Editing a nanobody against a Gemmatimonadota HTH domain protein

The starting design is a 117-residue nanobody that sits with all three of its binding loops against a mostly helical patch of its target, a DNA binding HTH domain-containing protein from a Gemmatimonadota bacterium. All structures and binding effects described here are computed, and none is measured.

Target sequence: MDTEQRFVGLGGARDDNTGREFWEHGLRAARDRVVMDFERRYLTWLVSRTGGNMSRAAQIGRVDRTTLYRLMEKHGLRRETILSSST

Starting design: QVQLVESGGGLVQAGGSLRLSCAASGILVEEYYGAWYRQDPGKQRALVARIKFDGSTTYDDSVKGRFTISRDNAKNTVHLQMNSLKPEDTAVYYCNAWNPIEGLQYWGQGTQVTVSS

Predicted starting complex, target first:
């Protein structure tokens, strides 16, 4: 019997974990999935919060700009896409 | 003010080597994709080699195994090591800096490479 959580607020985190099939592939794979999902969400929030100001985003995220660019490249994130979606 | 200045071009015999250098000012090369393009008379510029933020590289098939792009963050330069040169490599080579996240792109003035048979 499959029971899903219905509450709002943190439901995204529970929904993000409905595919816990990665747990069956071992601890490293499960951790990598969680980290990848977190990084994508954090970077999206960070860029939205700063209106696409990458210097301010780097300051708030406490990373240098090169690290920020590398992480965005890793996730295929583009500033313009994030900003147009969050309008 | 951003400026990209190429050097290291010239005349070389087939089978020889050249090292192109691109000195940047007004930007940090580590914050851009570095690239070298070539232009033949009457044609659009064509990508020869690119180096991304993470240091990964891509090459045109015609130069794979012969050319190597690199970035020196300390000197703020991008380089193209050109080995086993062929007459077909004769062209004007341009340095390019591109940040697709910021939507910024800059070009150098070009340097002539001539490979004699």
């Amino acid at each position: 019997m499959d029971t899903e959580q219905r509450f709002v607020g943190l439901g995204g985190a529970r929904d993000d974990n409905t595919g816990r099939e990665f747990w069956e592939h071992g601890l490293r794979a499960a951790r990598d999935r969680v980290v990848m999902d977190f990084e994508r969400r954090y970077l999206t929030w960070l860029v939205s919060r700063t209106g696409g100001n990458m210097s301010r985003a780097a300051q708030i995220g406490r990373v240098d700009r090169t690290t920020l660019y590398r992480l965005m490249e890793k996730h295929g994130l583009r500033r313009e896409t994030i900003l147009s979606s969050s309008t | 003010q951003v400026q990209l200045v190429e050097s290291g071009g010239g005349l070389v015999q087939a089978g020889g080597s050249l090292r192109l250098s691109c000195a940047a000012s007004g930007i940090l090369v580590e914050e851009y994709y570095g690239a070298w393009y070539r232009q033949d008379p009457g044609k659009q510029r064509a990508l020869v080699a690119r180096i991304k933020f993470d240091g990964s590289t891509t090459y045109d098939d015609s130069v794979k195994g012969r050319f190597t792009i690199s970035r020196d963050n300390a000197k703020n330069t991008v380089h193209l090591q050109m080995n086993s040169l062929k007459p077909e490599d004769t062209a004007v080579y341009y340095c390019n800096a591109w940040n697709p996240i910021e939507g910024l792109q800059y070009w150098g003035q070009g340097t002539q490479v001539t490979v004699s048979s």

Residues are numbered sequentially along each chain, not by an antibody scheme. In the binder's CDR1, E30 hydrogen-bonds to target T66, E31 forms a salt bridge with target R65 and rests on Y69, and Y33 hydrogen-bonds to target E73. In CDR2, K52 lies against target E73, F53 covers target Y69, R70 and E73, and D54 touches target R70. In CDR3, I101 and E102 both pack against target M54 and Y69 and make polar contacts with target R79. Each design is made from the parent sequence, meaning the best one so far, and is compared with it.

When E31D+K52R+I101F+E102L is introduced, the predicted complex with the target is far weaker. The binder can no longer be placed reliably, so only the old contacts offer clues. The shorter D31 may struggle to reach target R65, and L102 cannot supply glutamate's hydrogen bond to target Y69 or its salt bridge with R79.

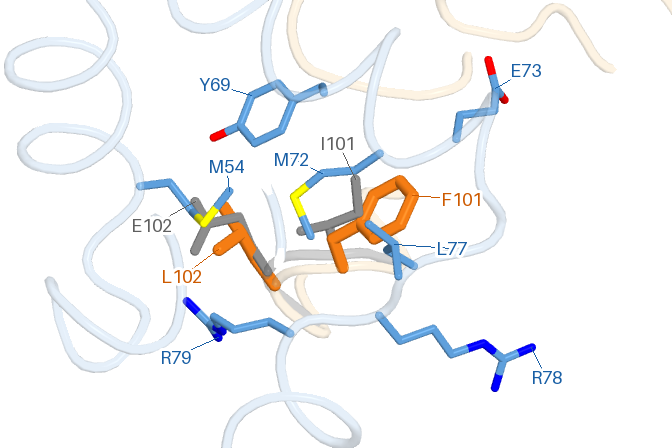
I101F+E102L laid onto the parent's pose near target M54, Y69, M72 and R79, with old side chains gray, new ones orange and target residues blue. Dashes in these pictures mark polar contacts in a single prediction; the description keeps to bonds found in a majority of the models.

The Y33V+D54F+I101V+E102D variant, set against the parent sequence, is predicted to be a much weaker binder. Its placement is uncertain. Valine at binder position 33 lacks the hydroxyl that can bond to target E73, and both CDR3 edits shorten side chains that lie against target M54 and Y69, which plausibly loosens the fit.

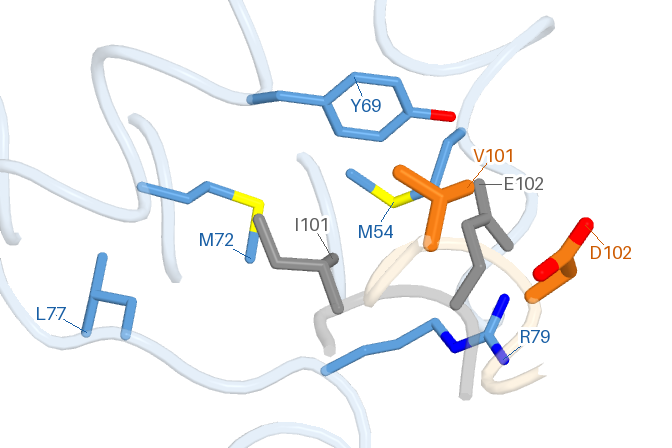
I101V+E102D laid onto the parent's pose beside target M54, Y69, M72 and R79.

The computed verdict on W98G+G103R+L104A+Q105E is reduced binding. None of the four original residues touches the target steadily, and the new R103 gains a salt bridge with target E80, so the contacts do not explain the loss. Removing the bulky W98 and L104 may deprive CDR3 of internal support.

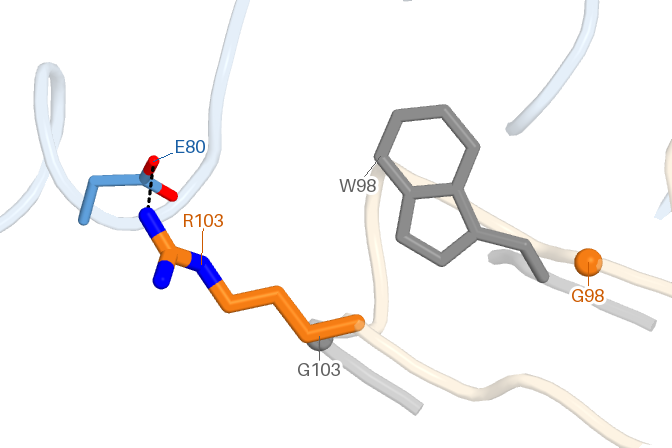
G103R+W98G, shown with target E80.

After Y33R+I101F+G103R+Q105E, the binder is expected to hold the target more tightly than the parent sequence does. R33 makes a salt bridge with target E73, offering that acid an opposite charge in place of a neutral hydrogen bond. The larger F101 keeps isoleucine's contacts with target M54, Y69 and M72 and extends to E73. R103 pairs with target E80, although it also lies near the positive R79, while E105 has no lasting contact.

Elsewhere, binder N99 settles against target Y69, and F53 gains a backbone hydrogen bond to target E73. Better charge pairing and fuller packing probably contribute, but no single edit can take the credit. This design becomes the parent sequence, with all four edits carried forward.

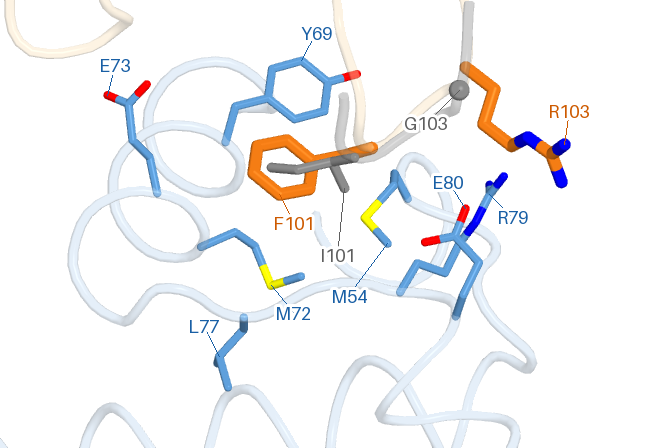
I101F+G103R among target M54, Y69, M72, E73, R79 and E80.

With R33S+R103L, the modelled binder grips the target far more loosely. No dependable pose emerges. The two arginines pair with target E73 and E80 in the parent, and neither serine nor leucine carries a charge, so the loss of both salt bridges is a likely cause.

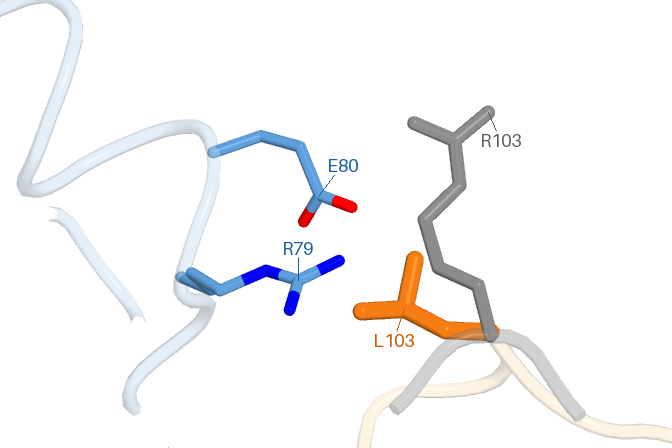
R103L laid onto the parent's pose near target R79 and E80.

Against the target, E31D+W98E+E102L+L104K makes for a far worse predicted binder. Its contacts cannot be assigned with confidence. In the parent, E31 bridges to target R65 and E102 hydrogen-bonds to target Y69, and these edits put both links at risk. The new charges at binder positions 98 and 104 replace residues without steady contacts, and their share is unknown.

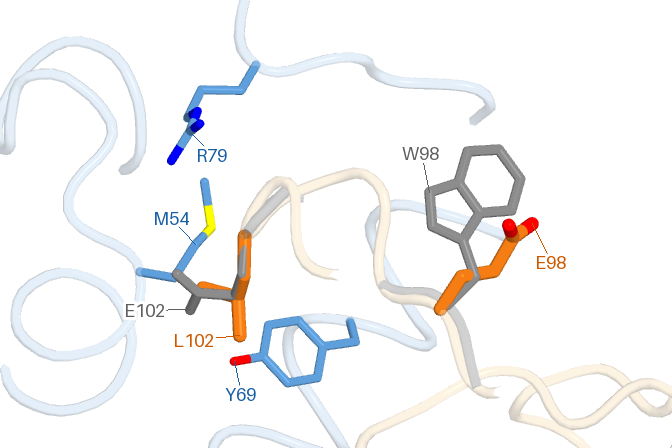
E102L+W98E laid onto the parent's pose with target M54, Y69 and R79.

When R33Y+E102L is introduced, the computed complex is much weaker. The binder finds no convincing position. Tyrosine gives up the salt bridge with target E73, and leucine gives up the hydrogen bond to target Y69, so CDR1 and CDR3 probably each lose a polar anchor.

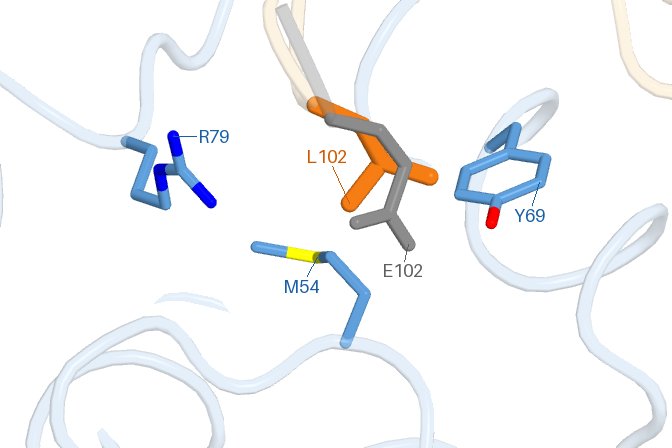
E102L laid onto the parent's pose beside target M54, Y69 and R79.

The N99Q+R103I variant is predicted to be a far weaker binder than the parent sequence. Its pose is unresolved. Glutamine is one carbon longer than asparagine and may fit poorly where N99 meets target Y69. Isoleucine cannot pair with target E80 as R103 does, and its branched side chain may also restrict the shape of the loop.

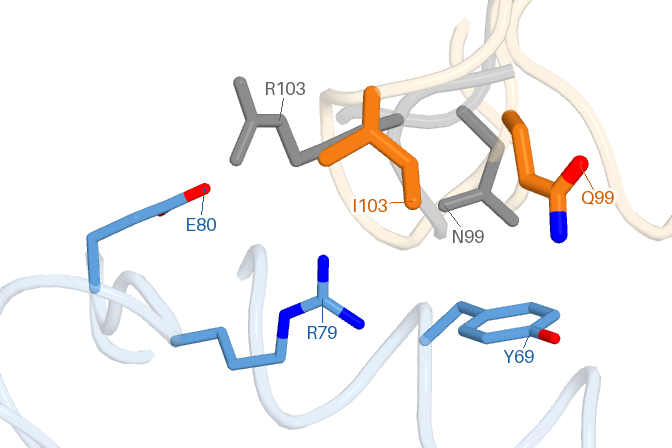
R103I+N99Q laid onto the parent's pose near target Y69, R79 and E80.

The predicted verdict on E102V+R103G is reduced binding. V102 still lies against target M54 and Y69 but makes no hydrogen bond to the tyrosine, and G103 loses the salt bridge with target E80. Glycine also removes a positive charge from beside target R79, but that relief and the remaining packing apparently do not make up for the polar contacts.

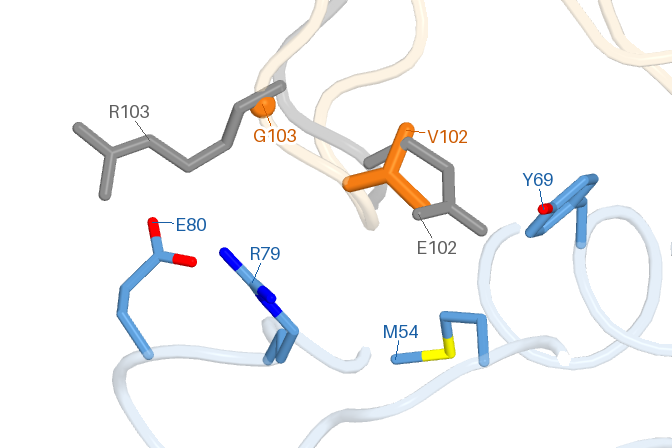
E102V+R103G with target M54, Y69, R79 and E80.

After R33E+F53R+F101A+R103K, the binder is expected to hold on far more loosely than the parent sequence does. There is no trustworthy pose, but the chemistry suggests several problems. E33 would face target E73 with a like charge, R53 would bring a positive charge toward target R70, and A101 would vacate most of the space against target M54, Y69 and M72. The milder change to K103 cannot be judged in this company.

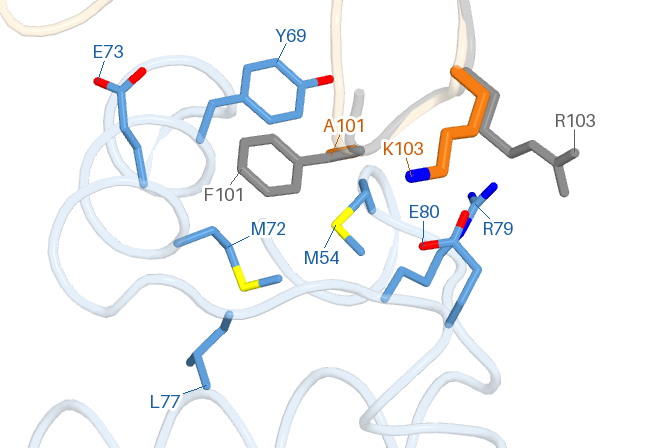
F101A+R103K laid onto the parent's pose among target M54, Y69, M72 and E80.

With E30T+F53N+P100A+E102W, predicted binding is much looser. The binder's position is left in doubt. E30 only grazes target T66, but F53 spreads across target Y69, R70 and E73, a surface that asparagine is unlikely to cover. Tryptophan may be too bulky for the place of E102, and although P100 makes no steady contact, its rigid ring may help to shape CDR3.

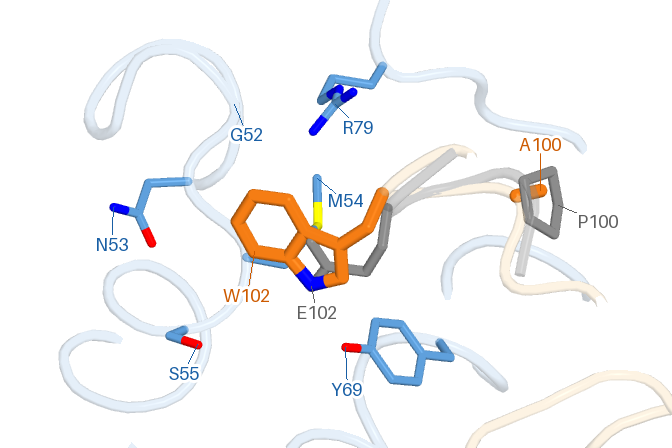
E102W+P100A laid onto the parent's pose near target N53, M54, Y69 and R79.

Against the target, L28A+W98E makes for a better predicted binder. Neither binder position touches the target steadily before or after, so direct contacts do not account for the gain. Both edits remove large hydrophobic side chains and might alter how the loops settle, but their effects cannot be separated. Both are carried forward into the new parent sequence.

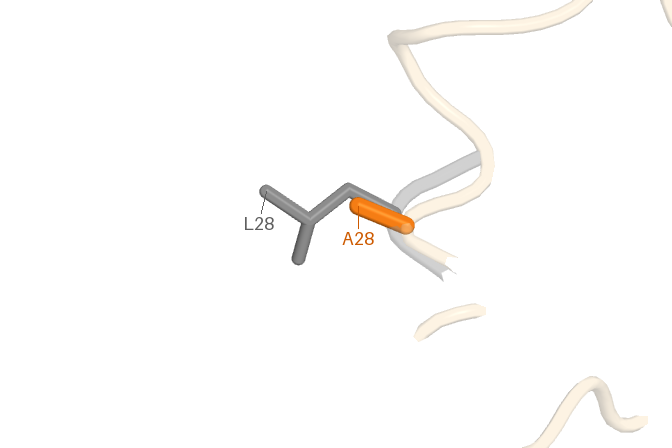
L28A, with no target residue near enough to be drawn.

When R33Y+E102L is introduced into this new parent, the modelled complex is far weaker. As on the earlier parent, the pair leaves no reliable pose. The salt bridge with target E73 and the hydrogen bond to target Y69 are again the likely losses, and binder A28 and E98 do not compensate.

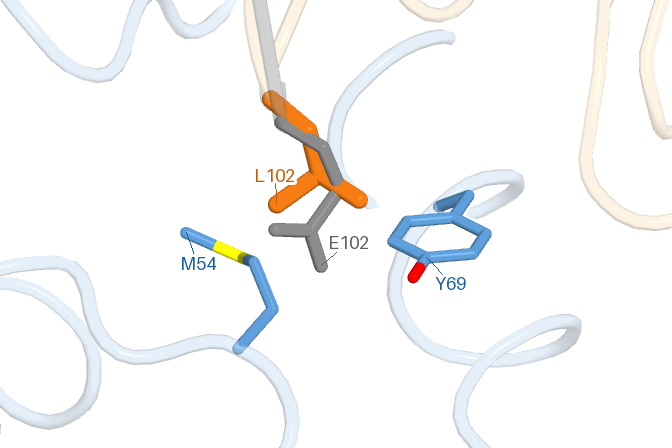
E102L laid onto the parent's pose beside target M54 and Y69.

The E31D+F53L+F101W+E102L variant, set against the parent sequence, is computed to be a much weaker binder. It cannot be placed with confidence. Three of the edits look conservative, yet all four original residues touch target Y69. Changing their lengths and shapes together probably spoils the fit around that ring.

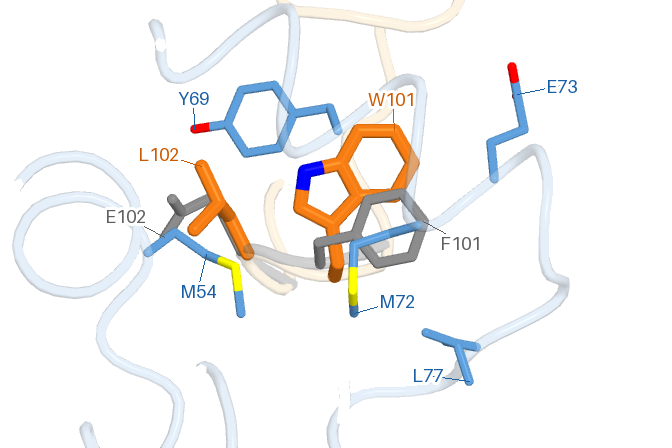
F101W+E102L laid onto the parent's pose among target M54, Y69, M72 and E73.

The computed verdict on R33A+F53L+F101R+E102P is sharply reduced binding. No clear arrangement is found. Alanine cannot bridge to target E73, leucine removes the ring that covers target Y69 and R70, and R101 would put a charge against the nonpolar target M54 and M72. P102 lacks glutamate's hydrogen-bonding group and may also bend the loop.

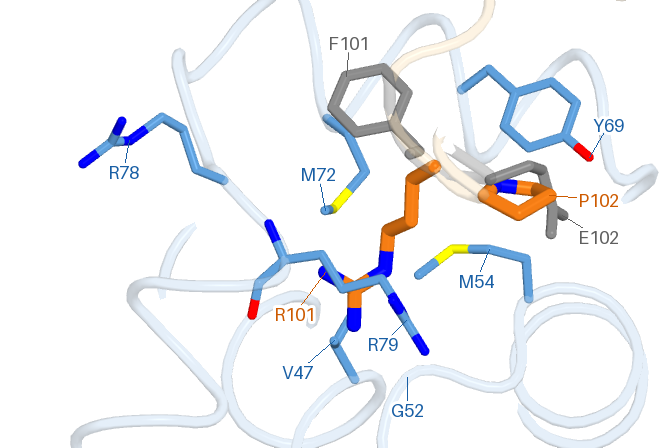
F101R+E102P laid onto the parent's pose near target M54, Y69, M72 and R79.

After E30T+K52A+F101E+E102Y, the binder's predicted hold is far looser than that of the parent sequence. The new contacts are unknown because the pose is uncertain. Glutamate at binder position 101 seems a poor match for the target methionines that phenylalanine covers. A52 trims a side chain that rests on target E73, and Y102 may crowd target M54 and Y69.

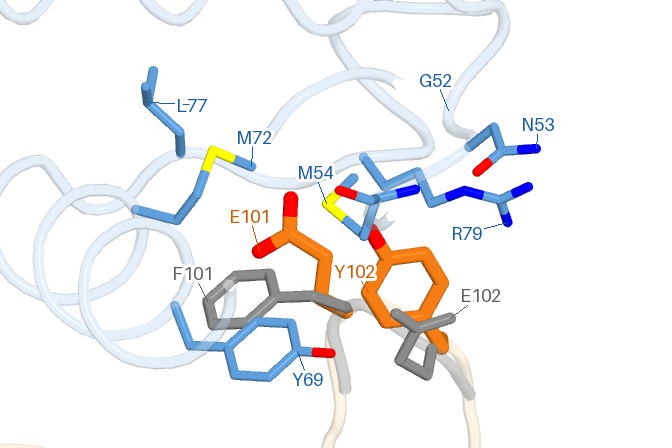
E102Y+F101E laid onto the parent's pose with target M54, Y69, M72 and R79.

With E30R+R33Y, the design is predicted to bind much more loosely. R30 only brushes target T66, as E30 does. Y33 packs against target E73 and hydrogen-bonds to it, but the salt bridge is gone, and a new one between binder E102 and target R79 does not make up the difference. This points to the value of arginine at position 33, although the charge reversal at position 30 may also cost something.

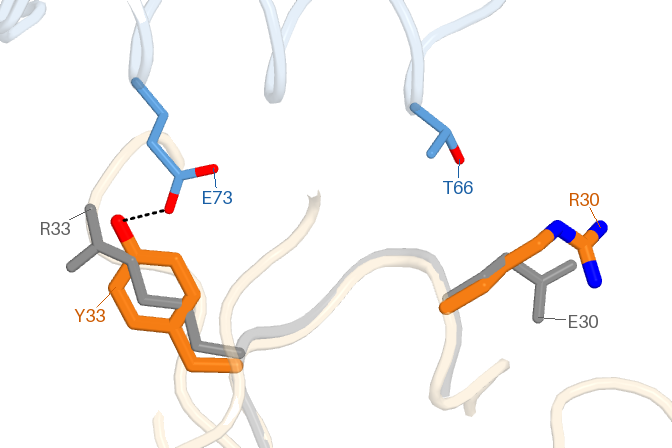
R33Y+E30R with target T66 and E73.

Against the target, E31Y+R33H+D54E+N99F makes for a far worse modelled binder. No pose is well supported. Tyrosine cannot form the salt bridge with target R65, and histidine, shorter than arginine and mostly neutral, is a doubtful partner for target E73. Binder E54 keeps a negative charge that would sit near that same acid, while F99 may be too large for the space beside target Y69.

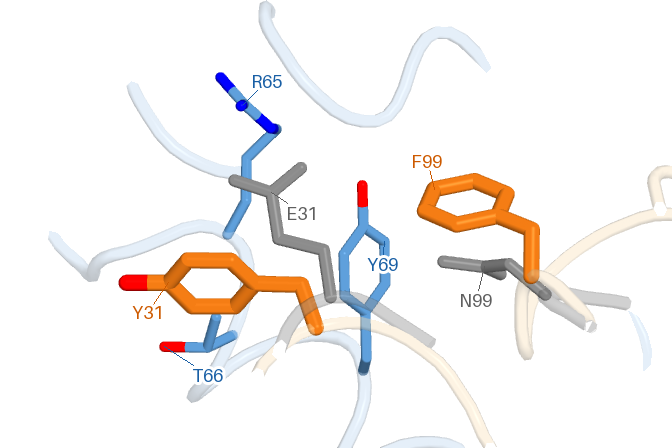
E31Y+N99F laid onto the parent's pose near target R65, T66 and Y69.

When A28K+R33Y+E98W+L104A is introduced, the predicted complex is far weaker. The only change in contacts is at binder position 33, where the salt bridge with target E73 again gives way to a hydrogen bond and packing. The other three positions stay clear of steady contact, but two of these edits undo the favorable A28 and E98 pair, so indirect effects may add to the loss.

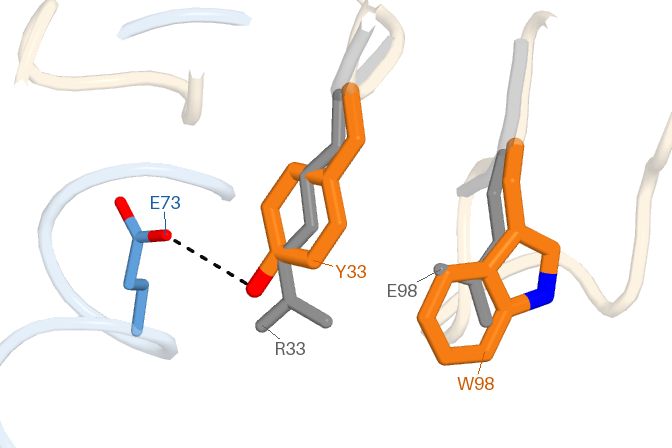
R33Y+E98W, shown with target E73.

The best design overall is L28A+Y33R+W98E+I101F+G103R+Q105E. It is predicted to bind far better than the starting design, and its interface is modelled with moderate confidence.

Final design: QVQLVESGGGLVQAGGSLRLSCAASGIAVEEYRGAWYRQDPGKQRALVARIKFDGSTTYDDSVKGRFTISRDNAKNTVHLQMNSLKPEDTAVYYCNAENPFERLEYWGQGTQVTVSS

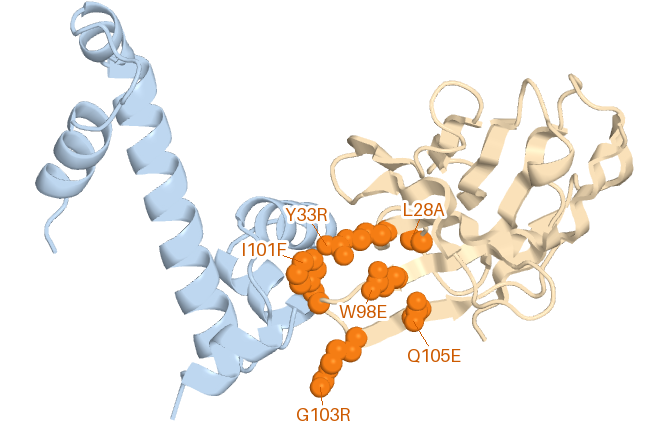
The whole final complex, with the target pale blue, the binder pale orange and the side chains that differ from the start as orange spheres.

The predictions favor a binder that encloses target Y69 and matches the charges on either side of it. Phenylalanine at binder position 53 covers target Y69, R70 and E73, phenylalanine at 101 covers target M54, Y69, M72 and E73, and the small N99 adds to the packing. Glutamate at binder position 31 pairs with target R65, arginine at 33 pairs with target E73, and glutamate at 102 hydrogen-bonds to target Y69. Binder K52 and D54 add contacts with target E73 and R70, respectively.

The case for binder R103 is less clear: every design that replaces it fares worse, but in the final complex it lies near target R79 without its earlier salt bridge to E80. Binder A28 and E98 are favored as a pair, for reasons the contacts do not reveal.

The predictions disfavor designs that remove the arginine at binder position 33, replace the glutamates at 31 and 102, or exchange the phenylalanines at 53 and 101, whether for a charged side chain or one of another size. Because every design changes several residues at once, these preferences are firmer as a combination than at any single position.